# Antibody Fv variants against a bacterial YcfA family protein

Target sequence: MSKRDKLWQKANSSPQNLTFNEFETLLEQSGWKFSRQKGSHRLWYSPNGQPLPIQPRKDGKAKPYQVQQFIKYQQEEE

Starting Fv: VH: QVQLQESGPGLVKPSQTLSLTCSFSGFSLSTINVGVGWIRQPSGKGLEWLAHIWDNDDKKYNPSLKSRLTISKDTSKNQVSLKITSVTAADTAVYFCAHLSDLIDAMVYWGQGTLVTVSS VL: DIQMTQSTSSLSASVGDRVTITCRASQSIFGGVNWYQQKPGKAVKLLIYYTDILQSGVPSRFSGSGSGTDYTLTISSLQQEDFATYFCQQPLDSPPTFGQGTKLEIK

Computed backbone of the complex, before any changes:
Amino acid sequence: MSKRDKLWQKANSSPQNLTFNEFETLLEQSGWKFSRQKGSHRLWYSPNGQPLPIQPRKDGKAKPYQVQQFIKYQQEEE
Amino acid sequence: QVQLQESGPGLVKPSQTLSLTCSFSGFSLSTINVGVGWIRQPSGKGLEWLAHIWDNDDKKYNPSLKSRLTISKDTSKNQVSLKITSVTAADTAVYFCAHLSDLIDAMVYWGQGTLVTVSS
Amino acid sequence: DIQMTQSTSSLSASVGDRVTITCRASQSIFGGVNWYQQKPGKAVKLLIYYTDILQSGVPSRFSGSGSGTDYTLTISSLQQEDFATYFCQQPLDSPPTFGQGTKLEIK
């Protein structure tokens, strides 16, 4: 399995355990584009131009609701 | 079950320091990604965020009030305190404390509020 | 600071009505909007976070929508217990800011 496929599986099965760096890697590997940072707030755009602001949890993990929003956009754009 | 309760002096004279305490149960500030915030509401007005403090002692203050605000926590007592110096009638409000979640970026549980009146 | 404006301060409606409360940001926000319910003598209640995600225990008649600067809270069939003041909040751009509130009164 590709790195993207492993991260995709992790995001779907255990979003609470995805690190923020893993989440951003998954976004990049899924064709999303980083736009800008404001403080800890990082704005990404889907291939179809949907915005998704993300920021890490204080423990360095991704926020599950943001991961779920990414999954929703990915599924809608496929 | 998460619960928060505010306590304060009820009445404070102008120029004095207002001290507020939030006592809570059902969570601990030893838990990662949890915080407590303070919000106030003047009579018939909207809500104004004042300050918050996180489990790791990370603190943020409303910039318009920052010079007058001090927030602190006592993790062992499950308490968070807020001090507001040099109070005026504009500080008359109901003061709320709330549980903050870093997971959903929301003030999830609130206390019932305590009225503080600034009057001579 | 990002100002949140609820242009309607008071709204009257009957039980069973569909009610929409609006909230406008002074500039585009990307962190979504939270909605809170306030009743006299009771703790403020989180209804919705990140624009449209319903908090656990909140009835499904509440829903949220919006993007950019324009956000709404909808109550699909108003109930007697929904008489309250409703606040929007943008939580992620420091400082977090609230709308002025919309008081929902039952006719």

The site on this YcfA family protein has a basic loop region (R57, K58, K63), a strand surface with exposed nonpolar side chains (L43, P51 and P53, alongside K38 and H41), and a helix bearing Y65 and Q69. In the starting design, the heavy chain meets the loop and reaches Y65, while the light chain lies across the strands and helix.

Binder residues carry H: or L: for the heavy or light chain, and target residues have no prefix. Numbering is sequential along each chain and follows no antibody scheme. All structures and outcomes here are computed predictions, not laboratory measurements. Each mutant is built on and compared with the template, the best design up to that point.

## 1. H:D105->Y

This CDR-H3 substitution comes out far behind the starting design in the prediction. H:D105 forms a salt bridge with K63, and it both hydrogen bonds to Y65 and rests against it. With tyrosine, the Fv cannot be placed reliably on the target, so its new contacts are unknown. Losing the negative charge beside K63 is a likely cause, perhaps compounded by the bulk of the ring.

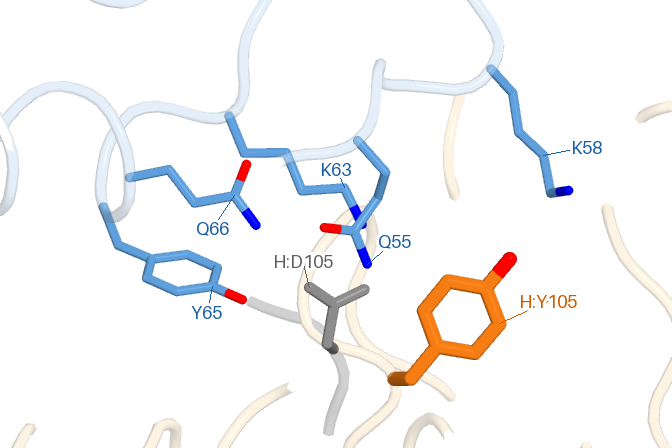
H:D105->Y laid onto the template's pose, with the old side chain gray, the new one orange, and target residues including K63 and Y65 blue. In every panel, a dashed line is a polar contact in that particular model; the text counts only contacts that most of the models share.

## 2. L:L92->F

Phenylalanine at this CDR-L3 position comes out about level, and the template stays. The leucine only grazes Q55, whereas the ring lies against H41 and P53 on the strands. An aromatic group suits those cyclic side chains, but the added contact brings no clear advantage here.

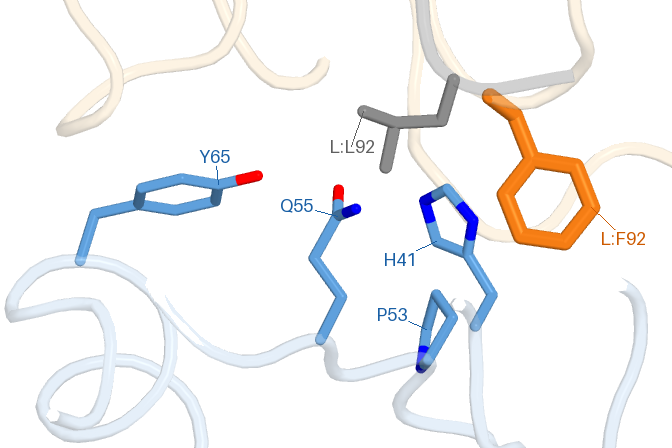
L:L92->F with target residues H41, P53, Q55 and Y65.

## 3. L:D52->W

The prediction is essentially unchanged by tryptophan in CDR-L2, and it is not kept. L:D52 sits at the fringe of Q69 and K72 on the helix. The larger indole hydrogen bonds to Q69 and leans on K72. These contacts may merely offset the cost of placing a large hydrophobic group at the rim.

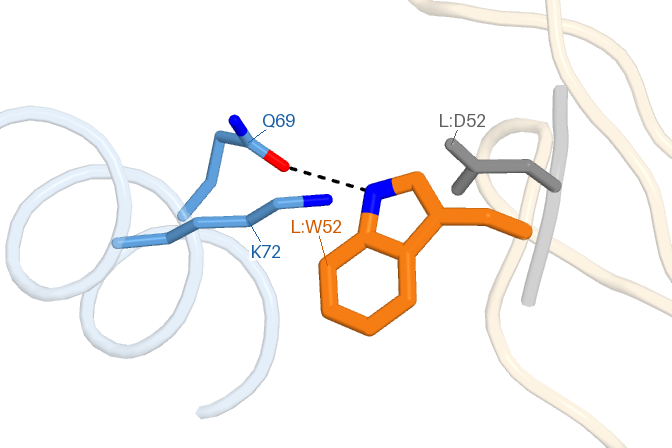
L:D52->W with target residues Q69 and K72.

## 4. H:D58->N + H:D105->S

Together these substitutions fall far behind in the prediction. In the template, H:D58 of CDR-H2 pairs with the target's K58, and H:D105 pairs with K63. Both replacements are polar but uncharged, and the mutant yields no trustworthy pose. The basic loop probably needs acidic partners, although this pair cannot show how much each loss matters.

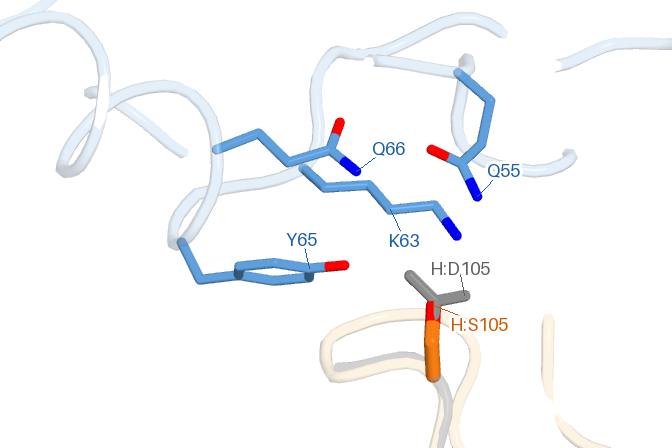
H:D105->S laid onto the template's pose near target residues Q55, K63, Y65 and Q66.

## 5. H:D55->Y

This CDR-H2 mutant comes out ahead in the prediction and becomes the template. Despite its charge, H:D55 makes only glancing contact with K58. Tyrosine settles against that lysine, while H:N33 loses its hydrogen bond to the K58 backbone. Lysine has a long hydrocarbon stem, and H:D58 already pairs with its charged tip, so a ring plausibly offers more here than another carboxylate.

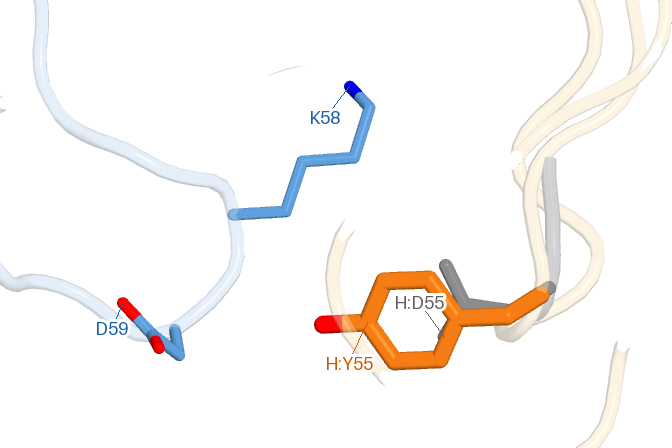
H:D55->Y with target residues K58 and D59.

## 6. L:P91->V

Valine in CDR-L3 puts the design far ahead in the prediction and is carried forward. The proline has no consistent contact with the target, and valine only brushes H41, so direct contact explains little. Nearby, however, L:L92 now rests on P53, and L:Q27 gains a hydrogen bond to K38. Proline restricts the backbone, and replacing it may let the loop fit the strand surface better.

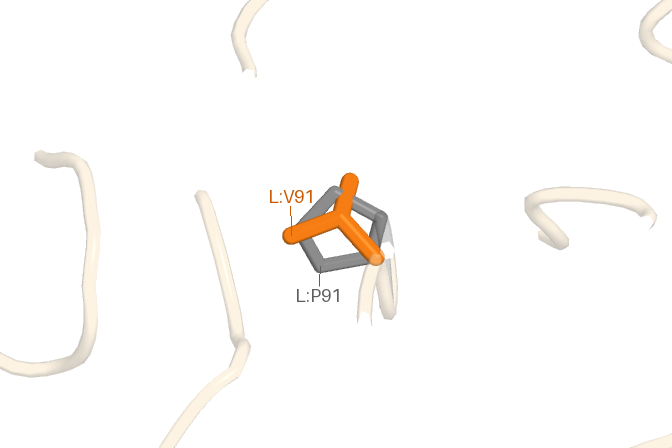
L:P91->V, with no target residue near enough to be drawn.

## 7. H:D105->L

The leucine mutant lands far behind the new template in the prediction. Aspartate here lies against K63, forms a salt bridge with it and hydrogen bonds to Y65. Leucine has a similar branched shape but can make neither polar interaction, and no dependable pose emerges. This suggests that filling the space is no substitute for the carboxylate.

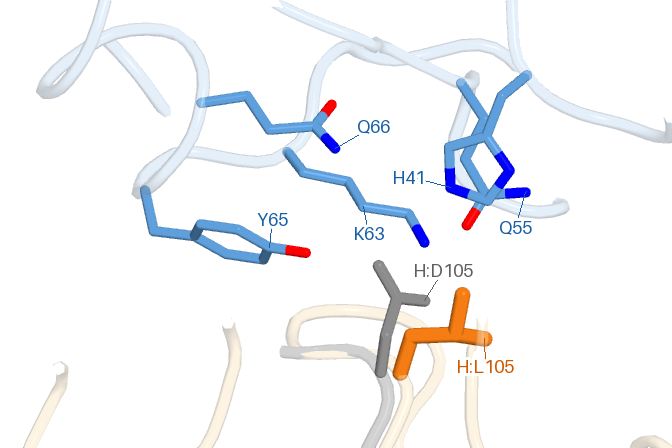
H:D105->L among target residues including Q55, K63 and Y65.

## 8. L:G31->R + L:L92->F

The pair comes out ahead in the prediction, and both substitutions enter the template. L:G31 in CDR-L1 has no stable target contact, whereas arginine extends along Q69 and hydrogen bonds to it. L:F92 keeps what leucine has in this template: a backbone hydrogen bond to H41 and close contact with H41 and P53. Around Y65, H:D105 gains packing while L:Y49 and L:I53 lose it.

The arginine's reach and the ring's broader surface could each contribute. L:L92->F alone is neutral in mutant 2, but that template still has L:P91, so the credit here cannot be assigned to either substitution.

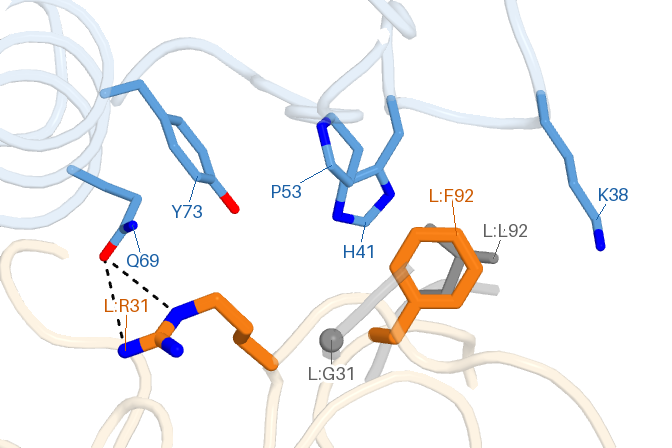
L:G31->R + L:L92->F with target residues including H41, P53 and Q69.

## 9. H:N56->T

Threonine at this CDR-H2 position finishes roughly even with the template and is not adopted. Like asparagine, it only skims K58. Elsewhere, L:Y49 and L:I53 regain their packing against Y65, H:D105 loses its own, and L:R31 lets go of Q69. Since the outcome holds, these arrangements appear about equally acceptable, and the arginine's contact with Q69 may be dispensable.

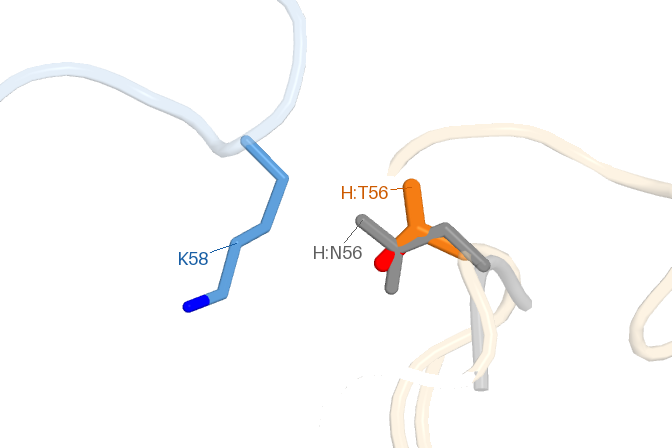
H:N56->T beside the target's K58.

## 10. H:L103->Y

This CDR-H3 substitution comes out neither ahead nor behind in the prediction, so leucine stays. H:L103 lies along R57, and tyrosine preserves that contact while also reaching P64 on the helix. Either side chain seems able to cover the arginine, with no evident reward for the extra reach.

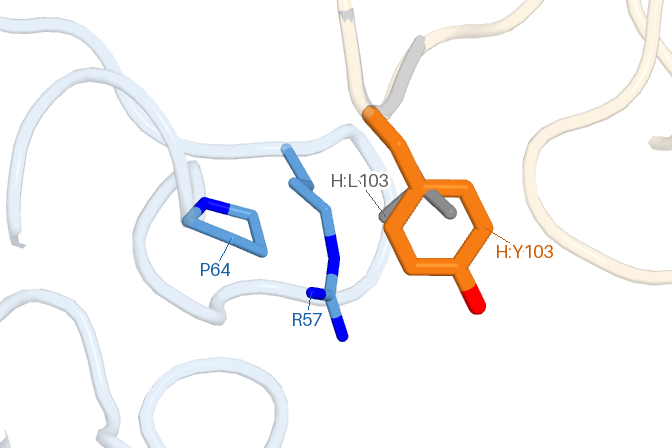
H:L103->Y with target residues R57 and P64.

## 11. L:I53->L

Exchanging these isomers in CDR-L2 leaves the prediction about where it is, and the template is unchanged. Both residues have only marginal contact with Y65. Moving a branch point at such a loosely engaged position would be expected to matter little.

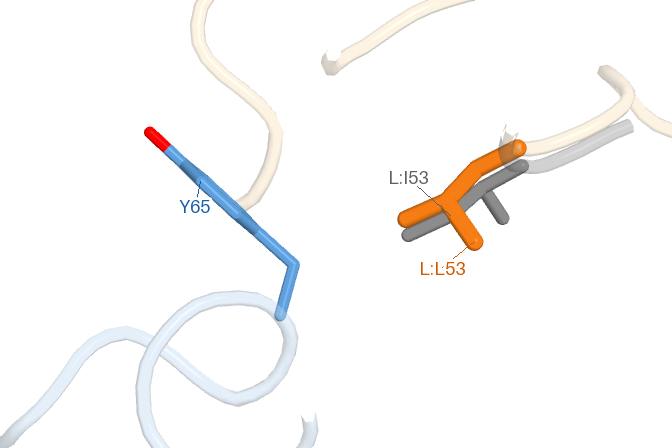
L:I53->L beside the target's Y65.

## 12. H:D105->R

With arginine here, the design drops far behind in the prediction. The template's aspartate nestles against K63 and Y65, making its salt bridge and hydrogen bond, whereas the mutant has no reliable placement. Arginine would put a long, positive side chain next to K63. Since uncharged replacements also fare badly, the missing carboxylate is the simplest shared explanation.

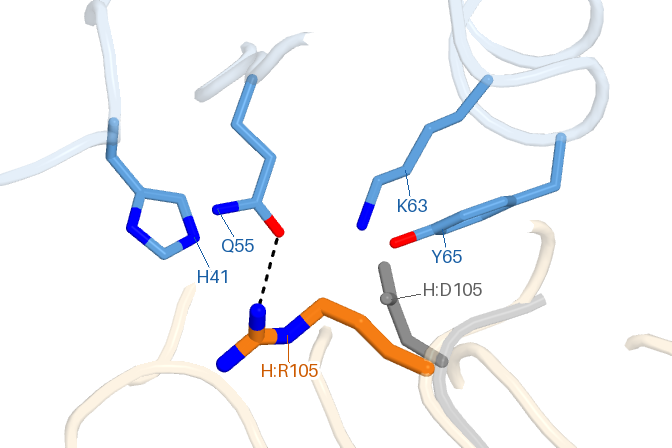
H:D105->R with target residues H41, Q55, K63 and Y65.

## 13. L:Y50->D + L:I53->R

This CDR-L2 pair comes out behind in the prediction and is set aside. L:Y50 spans Y65 and Q69, while the shorter aspartate retains only Y65. L:R53 engages more than isoleucine does, pressing against Y65 and hydrogen bonding to its backbone and to Q69. Across the interface, H:Y55 loses its packing against K58. The new polar contacts may fail to repay the lost aromatic coverage, but neither substitution is tested alone.

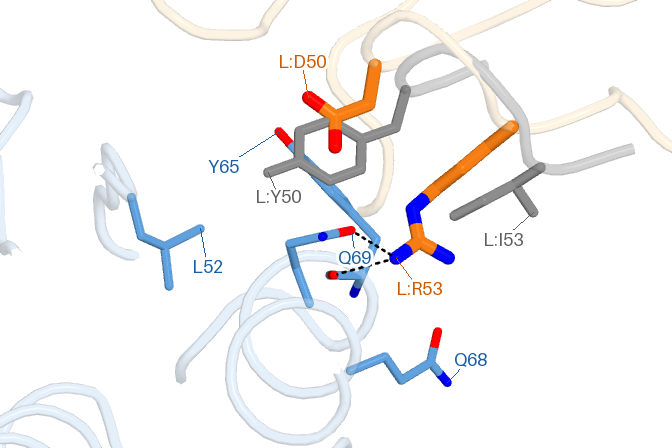
L:Y50->D + L:I53->R with target residues L52, Y65, Q68 and Q69.

## 14. L:F92->Q

The prediction places glutamine behind the template, so phenylalanine remains. L:F92 sits against H41 and P53 and makes a backbone hydrogen bond to H41. Glutamine loses that bond and scarcely reaches either residue. The contacts around Y65 and Q69 also shift, but the same shifts carry no clear cost in mutant 9. The likelier cause is therefore local: a flexible polar side chain seems to fit this patch less well than a hydrophobic one.

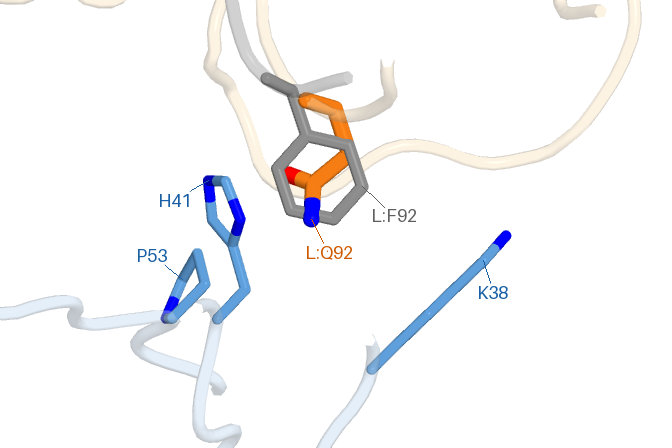
L:F92->Q with target residues K38, H41 and P53.

## 15. L:F30->D + L:Y50->I

This mutant comes out far behind in the prediction and is not kept. L:F30 in CDR-L1 covers P51 and P53, but aspartate holds only P53. L:I50 keeps the tyrosine's contact with Y65 and loses Q69. L:R31 also parts from Q69, and H:D105 no longer rests against Y65. A charge on the nonpolar proline patch and reduced coverage of the helix are both plausible costs, and their shares cannot be separated.

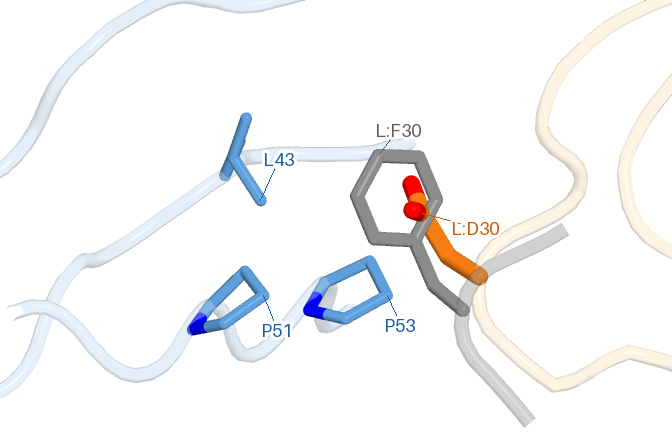
L:F30->D with target residues L43, P51 and P53.

## The final design

The best design overall is mutant 8, which carries H:D55->Y + L:G31->R + L:P91->V + L:L92->F. It comes out far ahead of the starting Fv in the prediction, and its interface is modelled with confidence.

Final Fv: VH: QVQLQESGPGLVKPSQTLSLTCSFSGFSLSTINVGVGWIRQPSGKGLEWLAHIWYNDDKKYNPSLKSRLTISKDTSKNQVSLKITSVTAADTAVYFCAHLSDLIDAMVYWGQGTLVTVSS VL: DIQMTQSTSSLSASVGDRVTITCRASQSIFRGVNWYQQKPGKAVKLLIYYTDILQSGVPSRFSGSGSGTDYTLTISSLQQEDFATYFCQQVFDSPPTFGQGTKLEIK

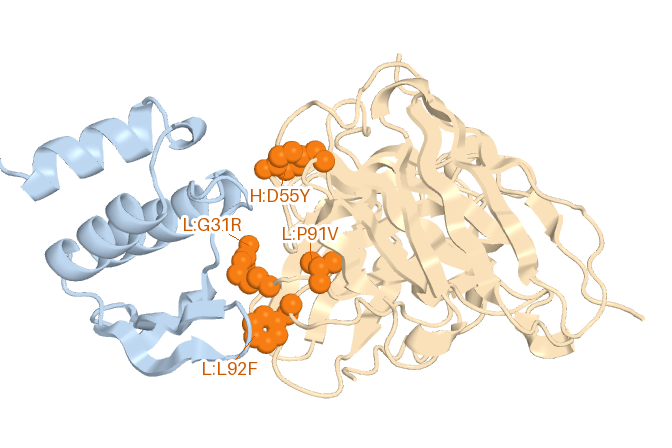
The whole final complex, with the target pale blue, the binder pale orange, and side chains that differ from the start shown as orange spheres.

## What this target wants from a binder

At the basic loop, the predictions favor well-placed acids surrounded by aromatic or aliphatic side chains. The clearest case is aspartate at H:105, which engages K63 and Y65. H:D102 also pairs with K63 and hydrogen bonds to the K58 backbone, and H:D58 pairs with K58, though neither is varied alone. H:W54 and H:Y55 lie against K58, and tyrosine is preferred to aspartate at H:55. Either leucine or tyrosine at H:103 serves to cover R57.

On the strands, the predictions favor hydrophobic surface: L:F30 over P51 and P53, and L:F92 against H41 and P53. Valine is strongly preferred to proline at L:91, probably through its effect on the loop. On the helix, the favored design has L:Y50 across Y65 and Q69, with L:R31 reaching Q69. The evidence for L:F30, L:R31 and L:Y50 comes only from paired substitutions.

The predictions argue against replacing H:D105, putting a polar residue such as glutamine at L:92, or removing the rings at L:30 and L:50 together. Extra contact from larger residues at L:52 or H:103 earns no clear gain, nor do conservative swaps at H:56 or L:53.